# Mutations at the interface of a nanobody with YgiN

The target was the quinol monooxygenase YgiN from Bacteroidota.

Target sequence: MIQSKENIVITATYQVGEENLPVVLELLRQVQSLSVLESGCMYYQAHQTMENPGEIFLYEIYENEKALNQHRLSQHFQEIVVQQIVPLLQSRNVSILKPII

Starting nanobody, numbered sequentially rather than by an antibody scheme: QVQLQESGGGLVQAGGSLRLSCAASGRTDRLKIMGWFRQAPGKEREFVATIRTSDGKTYYTDSVKGRFTISRDNAKNTVYLQMNSLKPDDTAVYYCAAGLESGLDGSLISSYDYWGQGTQVTVSS

Modelled complex:
């Protein structure tokens, strides 16, 4: 839950072909389980669109910019997200957001 | 899938110049931003300069404006950082970074996906 205007929100949409979907889902499970253990990660959830299983939506909340940077430089982000997930995606779109209220 | 390799670091006297290079290999056709960050001992990694691959537009942190120039050779997928009028405060490990997302703030670490191993720059007084 948002608790400060310093909090950083990440949204991401992945498009994944049918042949790669099972492996991407398993890799995301691993990333989520490790990300929620980060002291600065307040929320991390991967979602699958109900009508389009190949469309994945990530919603993440970090305490501040430092916490987001620590996530993006972490071993699980670099080794799983960048090295393994990203090459399997048809597309990725990321937004870095600040709370208005 | 993208590998970044820095070179050109070293020891230089204050007032001198160095040129850093970052060679990108692999699937480089989708890179949208490339940039340089630096990290001094005991400090957090900080933004130095970035270049947008689509139009070559550049941005710099204030402390290096007028002294450092970032440029890119599209044919070689190589980014350069020309560093002139170097000061002892410029001493750091310099990291090359590259990102896949357009529209993100290039001064933020979180906008980059790939990182090099870094090259040491030491400026003596």
């Amino acid at each position: 839950m948002i608790q400060s205007k310093e909090n950083i929100v990440i949204t991401a949409t992945y498009q994944v072909g049918e042949e790669n979907l099972p492996v991407v889902l398993e890799l995301l499970r691993q990333v989520q389980s490790l990300s929620v253990l980060e002291s600065g990660c307040m929320y991390y959830q991967a979602h699958q669109t109900m009508e389009n299983p190949g469309e994945i939506f990530l919603y993440e909340i970090y305490e501040n910019e430092k916490a987001l940077n620590q996530h993006r430089l972490s071993q699980h982000f670099q080794e799983i997200v960048v090295q393994q997930i990203v090459p399997l995606l048809q597309s990725r779109n990321v937004s870095i957001l600040k709370p208005i209220i | 899938q993208v590998q970044l390799q820095e070179s050109g670091g070293g020891l230089v006297q204050a007032g001198g110049s160095l040129r850093l290079s970052c060679a990108a290999s692999g699937r480089t056709d989708r890179l949208k931003i490339m940039g340089w960050f630096r990290q001094a001992p005991g400090k957090e990694r900080e933004f130095v300069a970035t270049i947008r691959t689509s139009d070559g537009k550049t941005y710099y942190t204030d402390s290096v404006k007028g002294r450092f120039t970032i440029s890119r050779d599209n044919a070689k997928n190589t980014v350069y950082l020309q560093m002139n009028s170097l000061k002892p405060d410029d001493t750091a490990v310099y990291y090359c970074a590259a990102g896949l997302e357009s529209g993100l703030d290039g001064s933020l670490i979180s906008s980059y996906d790939y990182w090099g191993q870094g090259t040491q720059v030491t400026v003596s007084s």

Every structure and outcome below reflects how a computational model saw the interface, and none was measured in a laboratory.

## CDR3 along the target's strand and helices

The first mutant changed the binder's glutamate 101 to tyrosine and aspartate 113 to glutamate, both in CDR3. Each had formed a salt bridge with the target's Arg92. Glu101 also lay against target Val94, and Asp113 made a backbone hydrogen bond to target Gln78. The predicted interaction suffered greatly compared with the starting design, which remained the reference (the best design so far). No reliable pose emerged. Disturbing both partners of Arg92 was a plausible cause, but the mutations could not be judged separately.

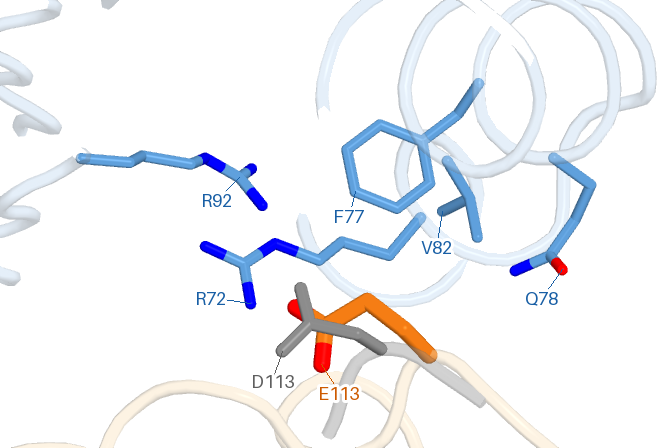
Aspartate 113 to glutamate near target Arg72, Gln78, Val82 and Arg92, with the old side chain in gray, the new one in orange and target residues in blue. Dashes in these pictures mark polar contacts in a single prediction; the description keeps to bonds found in a majority of the models.

The next mutant combined leucine 104 to valine with serine 111 to threonine. Leu104 had rested on Ile96 in the target's strand, a residue Ser111 only grazed. Predicted engagement of the target waned sharply. The model found no convincing placement, and either mutation might have been responsible.

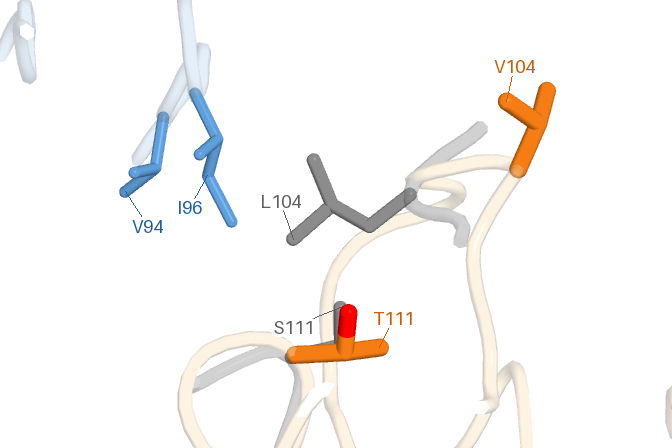
Leucine 104 to valine and serine 111 to threonine, with target Val94 and Ile96.

Another mutation, leucine 100 to arginine, replaced a side chain that just brushed the target's Val86 and Arg92. When it was modeled, the complex was severely destabilized. Its geometry was uncertain, but a long, positive side chain may have crowded Arg92 and repelled it.

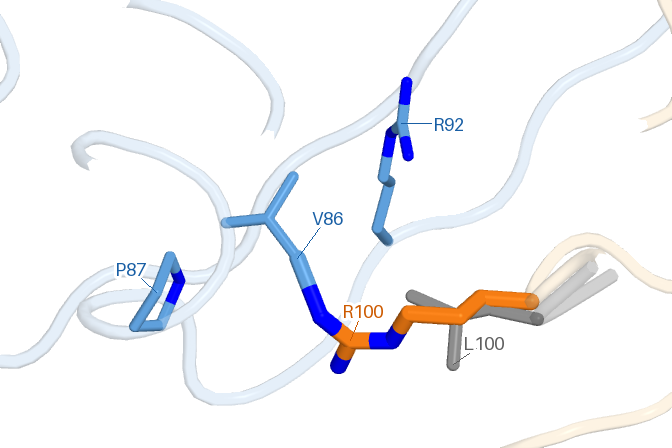
Leucine 100 to arginine, with target Val86, Pro87 and Arg92.

Serine 110 to aspartate altered a binder residue that sat against the target's helical Leu68 and made a backbone hydrogen bond to its Arg72. Predicted binding worsened greatly, and no dependable pose remained. A larger, charged group was probably hard to accommodate beside a hydrophobic leucine.

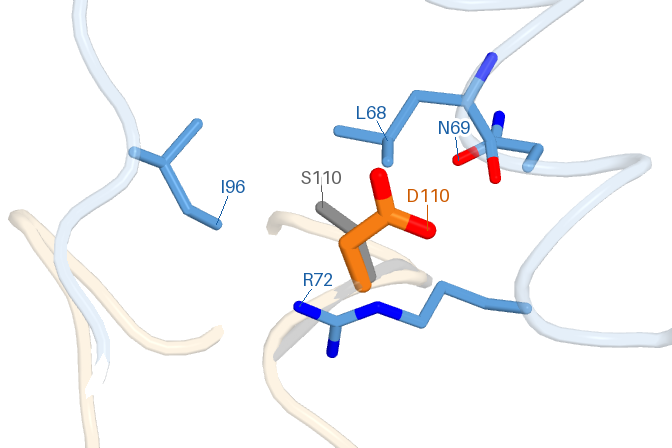
Serine 110 to aspartate, laid onto the earlier design's pose, with target Leu68, Asn69, Arg72 and Ile96.

Isoleucine 109 to serine was then paired with serine 111 to threonine. Ile109 had nestled against the target's Asn69 and Leu73, while Ser111 hardly reached its Ile96. Put simply, the mutant was predicted to hold on about as tightly as the reference, which was retained.

The pose, however, shifted. Ser109 had no lasting contact, and Thr111 made a backbone hydrogen bond to target Arg72. The binder's Gln1 gained a hydrogen bond to target Gln83, and its Arg30 bonded to the backbone of target Val86 and Leu89. The salt bridges from binder Glu44 to target Lys66 and from binder Asp113 to target Arg92 disappeared, as did the packing of Ser110 on target Leu68. Gains and losses apparently offset each other.

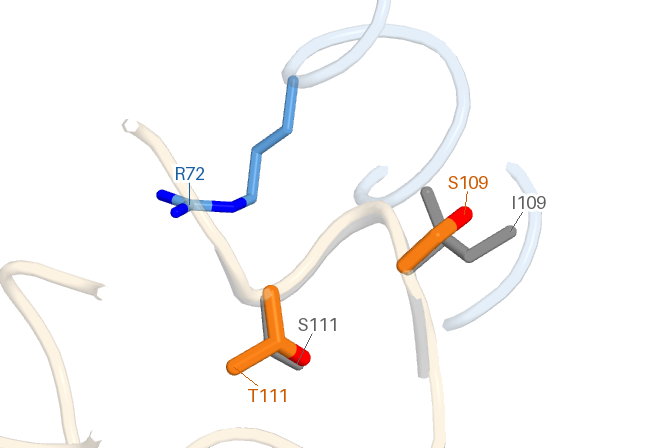
Isoleucine 109 to serine and serine 111 to threonine, with the old binder laid onto the new pose and target Arg72 shown.

## The helix from Glu65 to Leu73 and neighboring surfaces

Leucine 108 to arginine changed a CDR3 residue that had made only glancing contact with the target's Glu65. The predicted interaction benefited greatly, and this mutant became the reference. Arg108 formed a salt bridge with Glu65. The gain probably came from giving that carboxylate an oppositely charged partner, which leucine could not be.

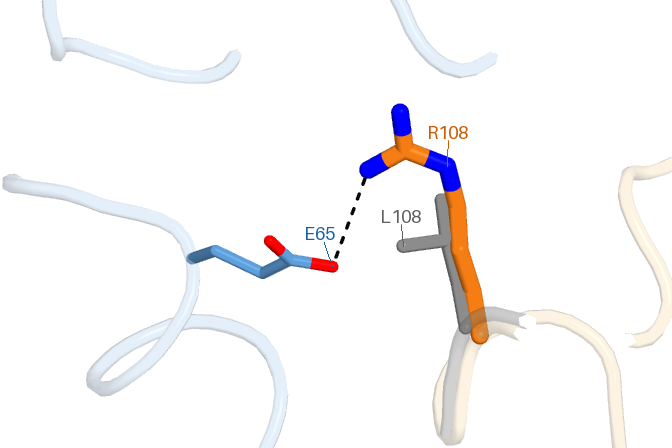
Leucine 108 to arginine, with target Glu65.

With Arg108 in place, the binder's tyrosine 114, which lay against Val82 on another target helix, was changed to methionine. Predicted engagement waned, and the mutation was dropped. Met114 still met Val82, and binder Glu101 gained a hydrogen bond to the backbone of target Val94, but binder Glu44 no longer packed against target Lys66. A flexible chain may have fitted less well than the tyrosine ring.

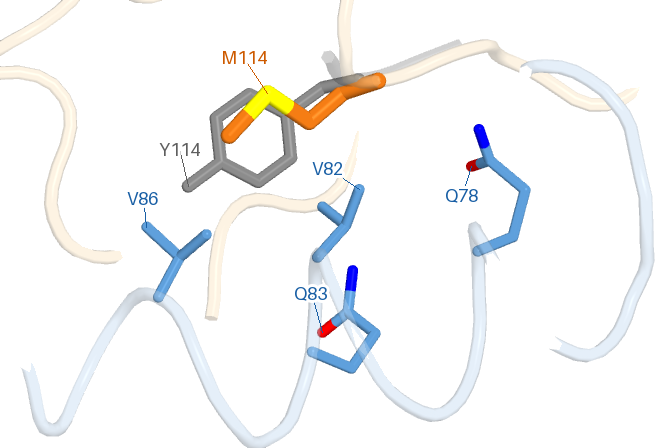
Tyrosine 114 to methionine, with target Gln78, Val82, Gln83 and Val86.

Leucine 104 to phenylalanine enlarged a binder residue that, in this reference, only skimmed the target's Val94. The modeled complex was destabilized, so leucine stayed. Phe104 lay against both Val94 and Ile96 of the target, and this fuller contact did not explain the loss.

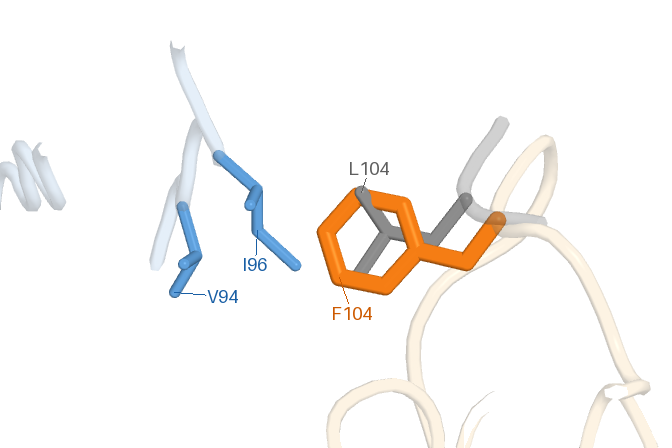
Leucine 104 to phenylalanine, with target Val94 and Ile96.

Isoleucine 109 to threonine altered the binder's contact with target Asn69 and Leu73. Predicted binding worsened sharply, leaving no trustworthy pose. Threonine is branched like isoleucine but smaller and more polar, which suggested that the original pose needed a substantial hydrophobic group against Leu73.

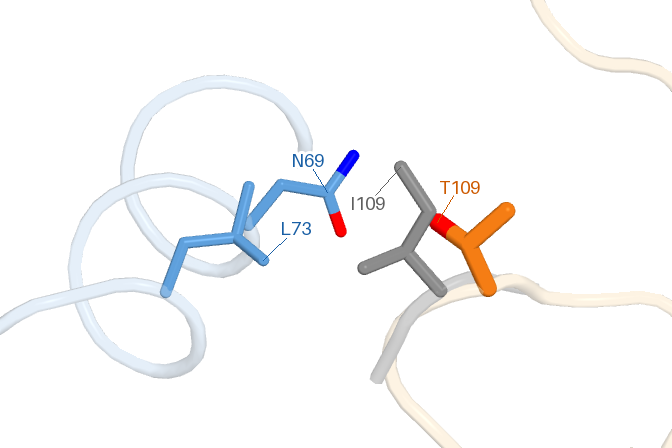
Isoleucine 109 to threonine, with target Asn69 and Leu73.

Isoleucine 109 to leucine changed the same contact with target Asn69 and Leu73. This mutant was predicted to stick more tightly and became the reference, carrying Arg108 with it. Leu109 kept both partners, while binder Glu101 gained packing against target Asn93 and a hydrogen bond to the backbone of target Val94. Moving the branch point while preserving hydrophobic bulk may have let the whole loop settle better.

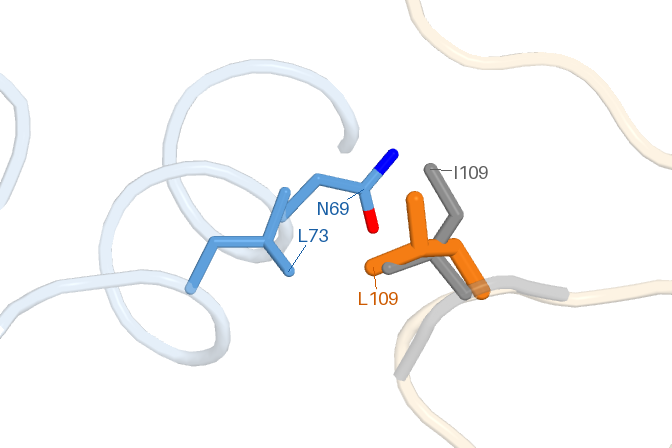
Isoleucine 109 to leucine, with target Asn69 and Leu73.

## The strand around Arg92

The following mutant combined leucine 104 to alanine with aspartate 113 to serine. Leu104 had rested on target Ile96, and Asp113 had bonded to target Gln78 and Arg92. The predicted interaction suffered badly, and neither mutation was kept. Ala104 lost steady contact, and Ser113 retained the backbone hydrogen bond to Gln78 but not the salt bridge. Binder Glu101 also lost its packing on target Arg92 and Asn93 and its bond to the Val94 backbone. The hold on the strand seemed to loosen broadly, though neither mutation could be singled out.

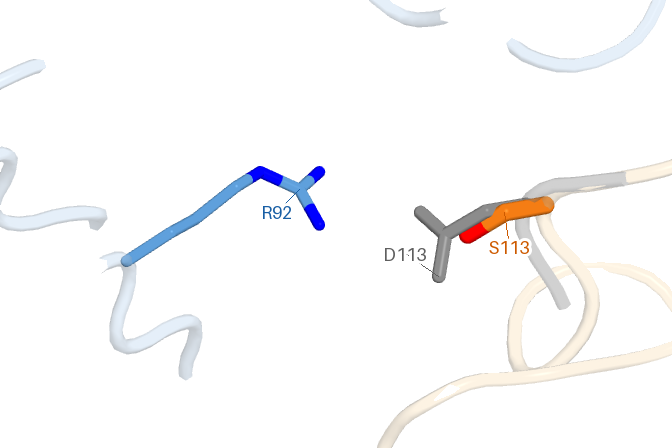
Aspartate 113 to serine, with target Arg92.

Aspartate 113 to tyrosine was tested alone, at the binder position linking target Gln78 and Arg92. Predicted engagement waned, and the reference stood. Tyr113 kept the Gln78 bond, lay against target Val82, Val86 and Arg92, and hydrogen-bonded to Arg92. However, the salt bridge was gone, binder Glu101 no longer packed on target Arg92 and Asn93, and binder Arg45 left target Leu73. The added surface apparently did not repay the lost charge pair and neighboring contacts.

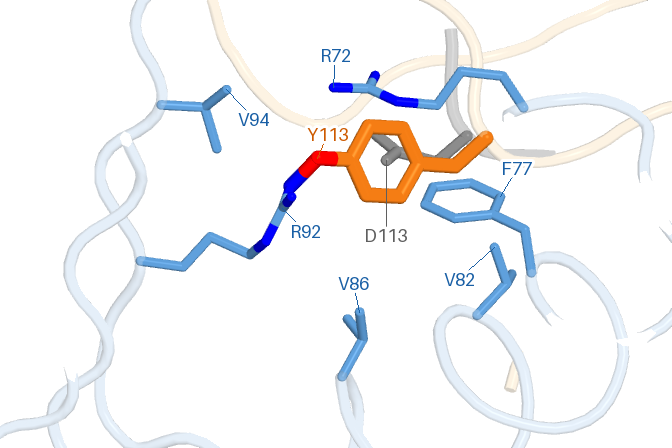
Aspartate 113 to tyrosine, with target Arg72, Phe77, Val82, Val86, Arg92 and Val94.

Glutamate 101 to tyrosine was also examined alone. Glu101 had run along target Arg92, Asn93 and Val94, with a salt bridge to the first and a hydrogen bond to the backbone of the last. The modeled complex was strongly destabilized. Tyr101 merely grazed Val94, and binder Leu104 came away from target Ile96. The carboxylate thus appeared to anchor this stretch of CDR3, and its loss could have accounted for the first mutant's result.

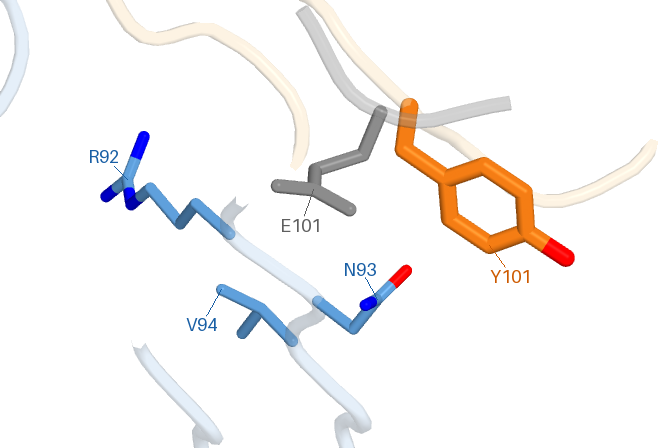
Glutamate 101 to tyrosine, with target Arg92, Asn93 and Val94.

Leucine 100 to tyrosine returned to the binder residue in light contact with target Val86 and Arg92. Predicted binding worsened greatly. Tyr100 pressed against both and hydrogen-bonded to Arg92, but binder Glu101 lost its salt bridge and its packing on target Arg92 and Asn93. Together with the arginine mutant, this suggested that large side chains at position 100 interfered with a more valuable neighboring interaction.

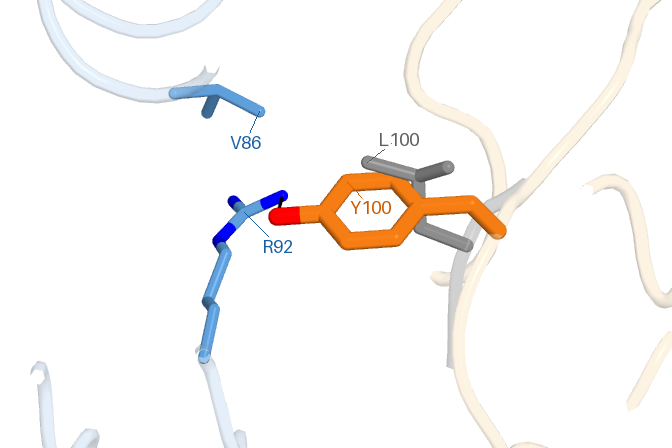
Leucine 100 to tyrosine, with target Val86 and Arg92.

Glutamate 101 to aspartate shortened the binder side chain that spanned target Arg92 to Val94. The mutant was predicted to stick about as tightly as before, and glutamate was retained. Asp101 preserved the salt bridge and the packing on Val94, but not the other contacts. Charge therefore seemed to matter more here than length.

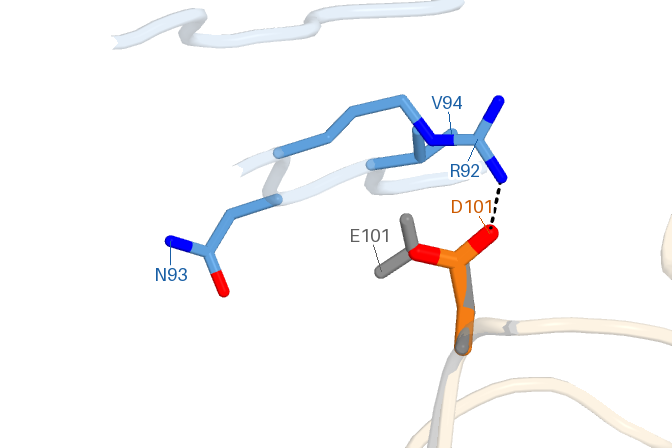
Glutamate 101 to aspartate, with target Arg92, Asn93 and Val94.

## The helical surfaces at Leu68, Leu73 and Val82

Leucine 109 to serine replaced the binder side chain lying against target Asn69 and Leu73. The predicted interaction suffered severely, and no credible pose was found. This agreed with the threonine mutant in pointing to a need for hydrophobic bulk. Serine had been tolerated here earlier, but only alongside Thr111, in a different background and a shifted pose.

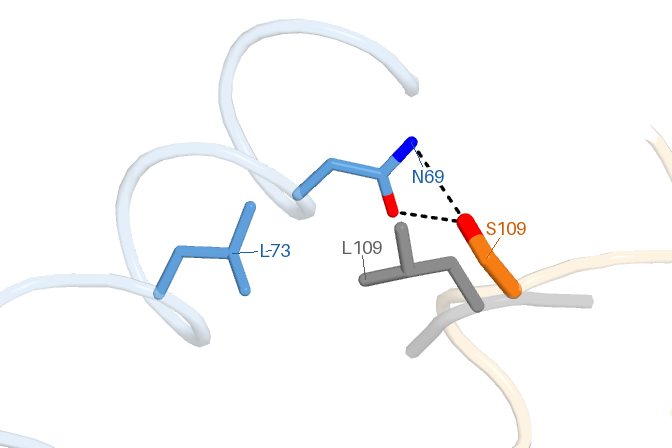
Leucine 109 to serine, with target Asn69 and Leu73.

Serine 110 to asparagine altered the binder residue that met target Leu68 and Arg72. Predicted engagement waned, and the mutation was discarded. Asn110 kept both contacts and added hydrogen bonds to target Glu65 and Asn69, so the contacts alone did not explain the decline. As with aspartate, a larger polar group may have been costly to bury.

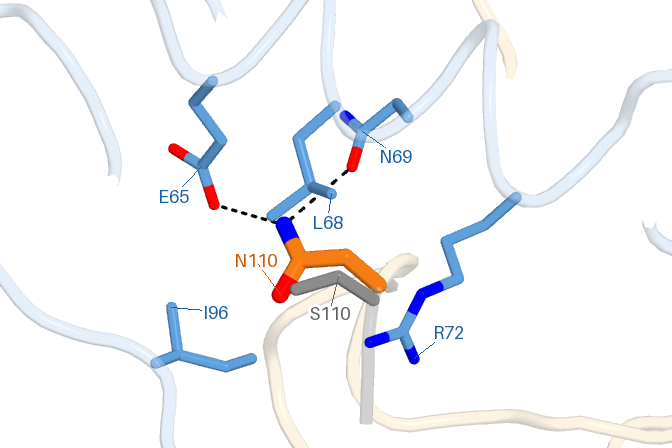
Serine 110 to asparagine, with target Glu65, Leu68, Asn69, Arg72 and Ile96.

Arginine 27 to lysine, in CDR1, was combined with serine 110 to alanine. Arg27 had no consistent contact with the target, whereas Ser110 lay on target Leu68 and made the backbone hydrogen bond to target Arg72. The modeled complex was stabilized, and both mutations entered the reference. Lys27 likewise made no steady contact, Ala110 preserved both interactions, and binder Gln1 gained a hydrogen bond to the backbone of target Val82. The serine hydroxyl thus seemed dispensable. A methyl group may have suited Leu68 better, but neither mutation was tested alone.

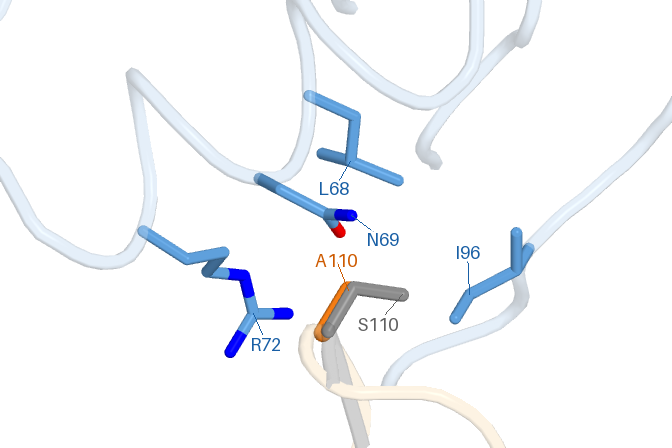
Serine 110 to alanine, with target Leu68, Asn69, Arg72 and Ile96.

Tyrosine 114 to tryptophan enlarged the binder ring resting on target Val82. Predicted binding worsened, so tyrosine stayed. Trp114 still met Val82, and binder Gln1 gained a hydrogen bond to the backbone of target Gln83, but binder Glu101 lost its packing on target Arg92. Since methionine had also fared worse, the site appeared to prefer tyrosine's particular size and shape.

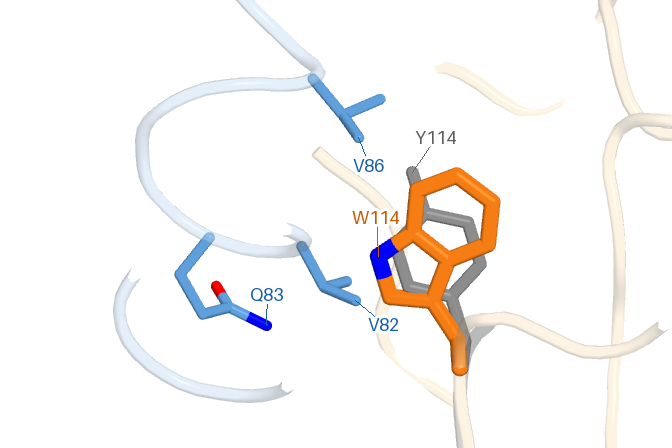
Tyrosine 114 to tryptophan, with target Val82, Gln83 and Val86.

## The interface as a whole

The best design carried arginine 27 to lysine, leucine 108 to arginine, isoleucine 109 to leucine and serine 110 to alanine. It was predicted to bind far better than the starting nanobody, with a confidently modeled interface.

Its sequence was: QVQLQESGGGLVQAGGSLRLSCAASGKTDRLKIMGWFRQAPGKEREFVATIRTSDGKTYYTDSVKGRFTISRDNAKNTVYLQMNSLKPDDTAVYYCAAGLESGLDGSRLASYDYWGQGTQVTVSS

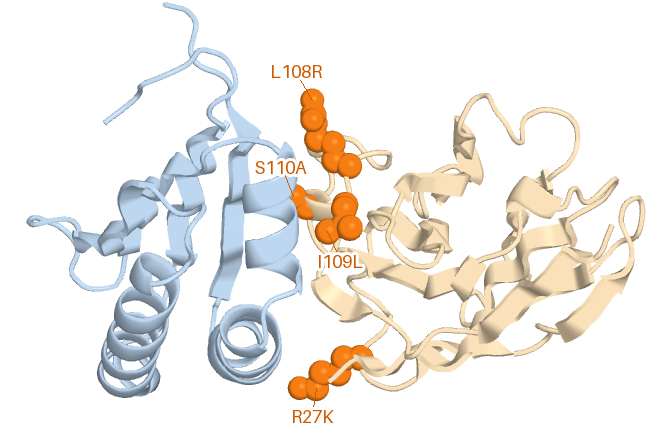
The whole final complex, with the target in pale blue, the binder in pale orange and the side chains that differ from the start as orange spheres.

The predictions favored a CDR3 with complementary charges at two sites: an acidic residue at 101 and aspartate at 113 for the target's Arg92, and arginine at 108 for its Glu65. They also favored leucine at 109 against target Asn69 and Leu73, a small residue such as alanine at 110 against target Leu68, leucine at 104 on target Val94 and Ile96, and tyrosine at 114 on target Val82. Framework contacts, never tested by mutation, completed the interface: binder Gln1 with target Val82 and Pro87, binder Glu44 with target Lys66, and binder Arg45 and Trp115 with target Leu73.

The predictions disfavored removing either acidic partner of Arg92, placing large side chains at 100 or 104, and putting larger polar residues at 110. Small polar residues at 109 were also disfavored unless the pose changed. Additional contacts did not by themselves improve predicted binding, least of all when they came at the expense of a salt bridge to Arg92.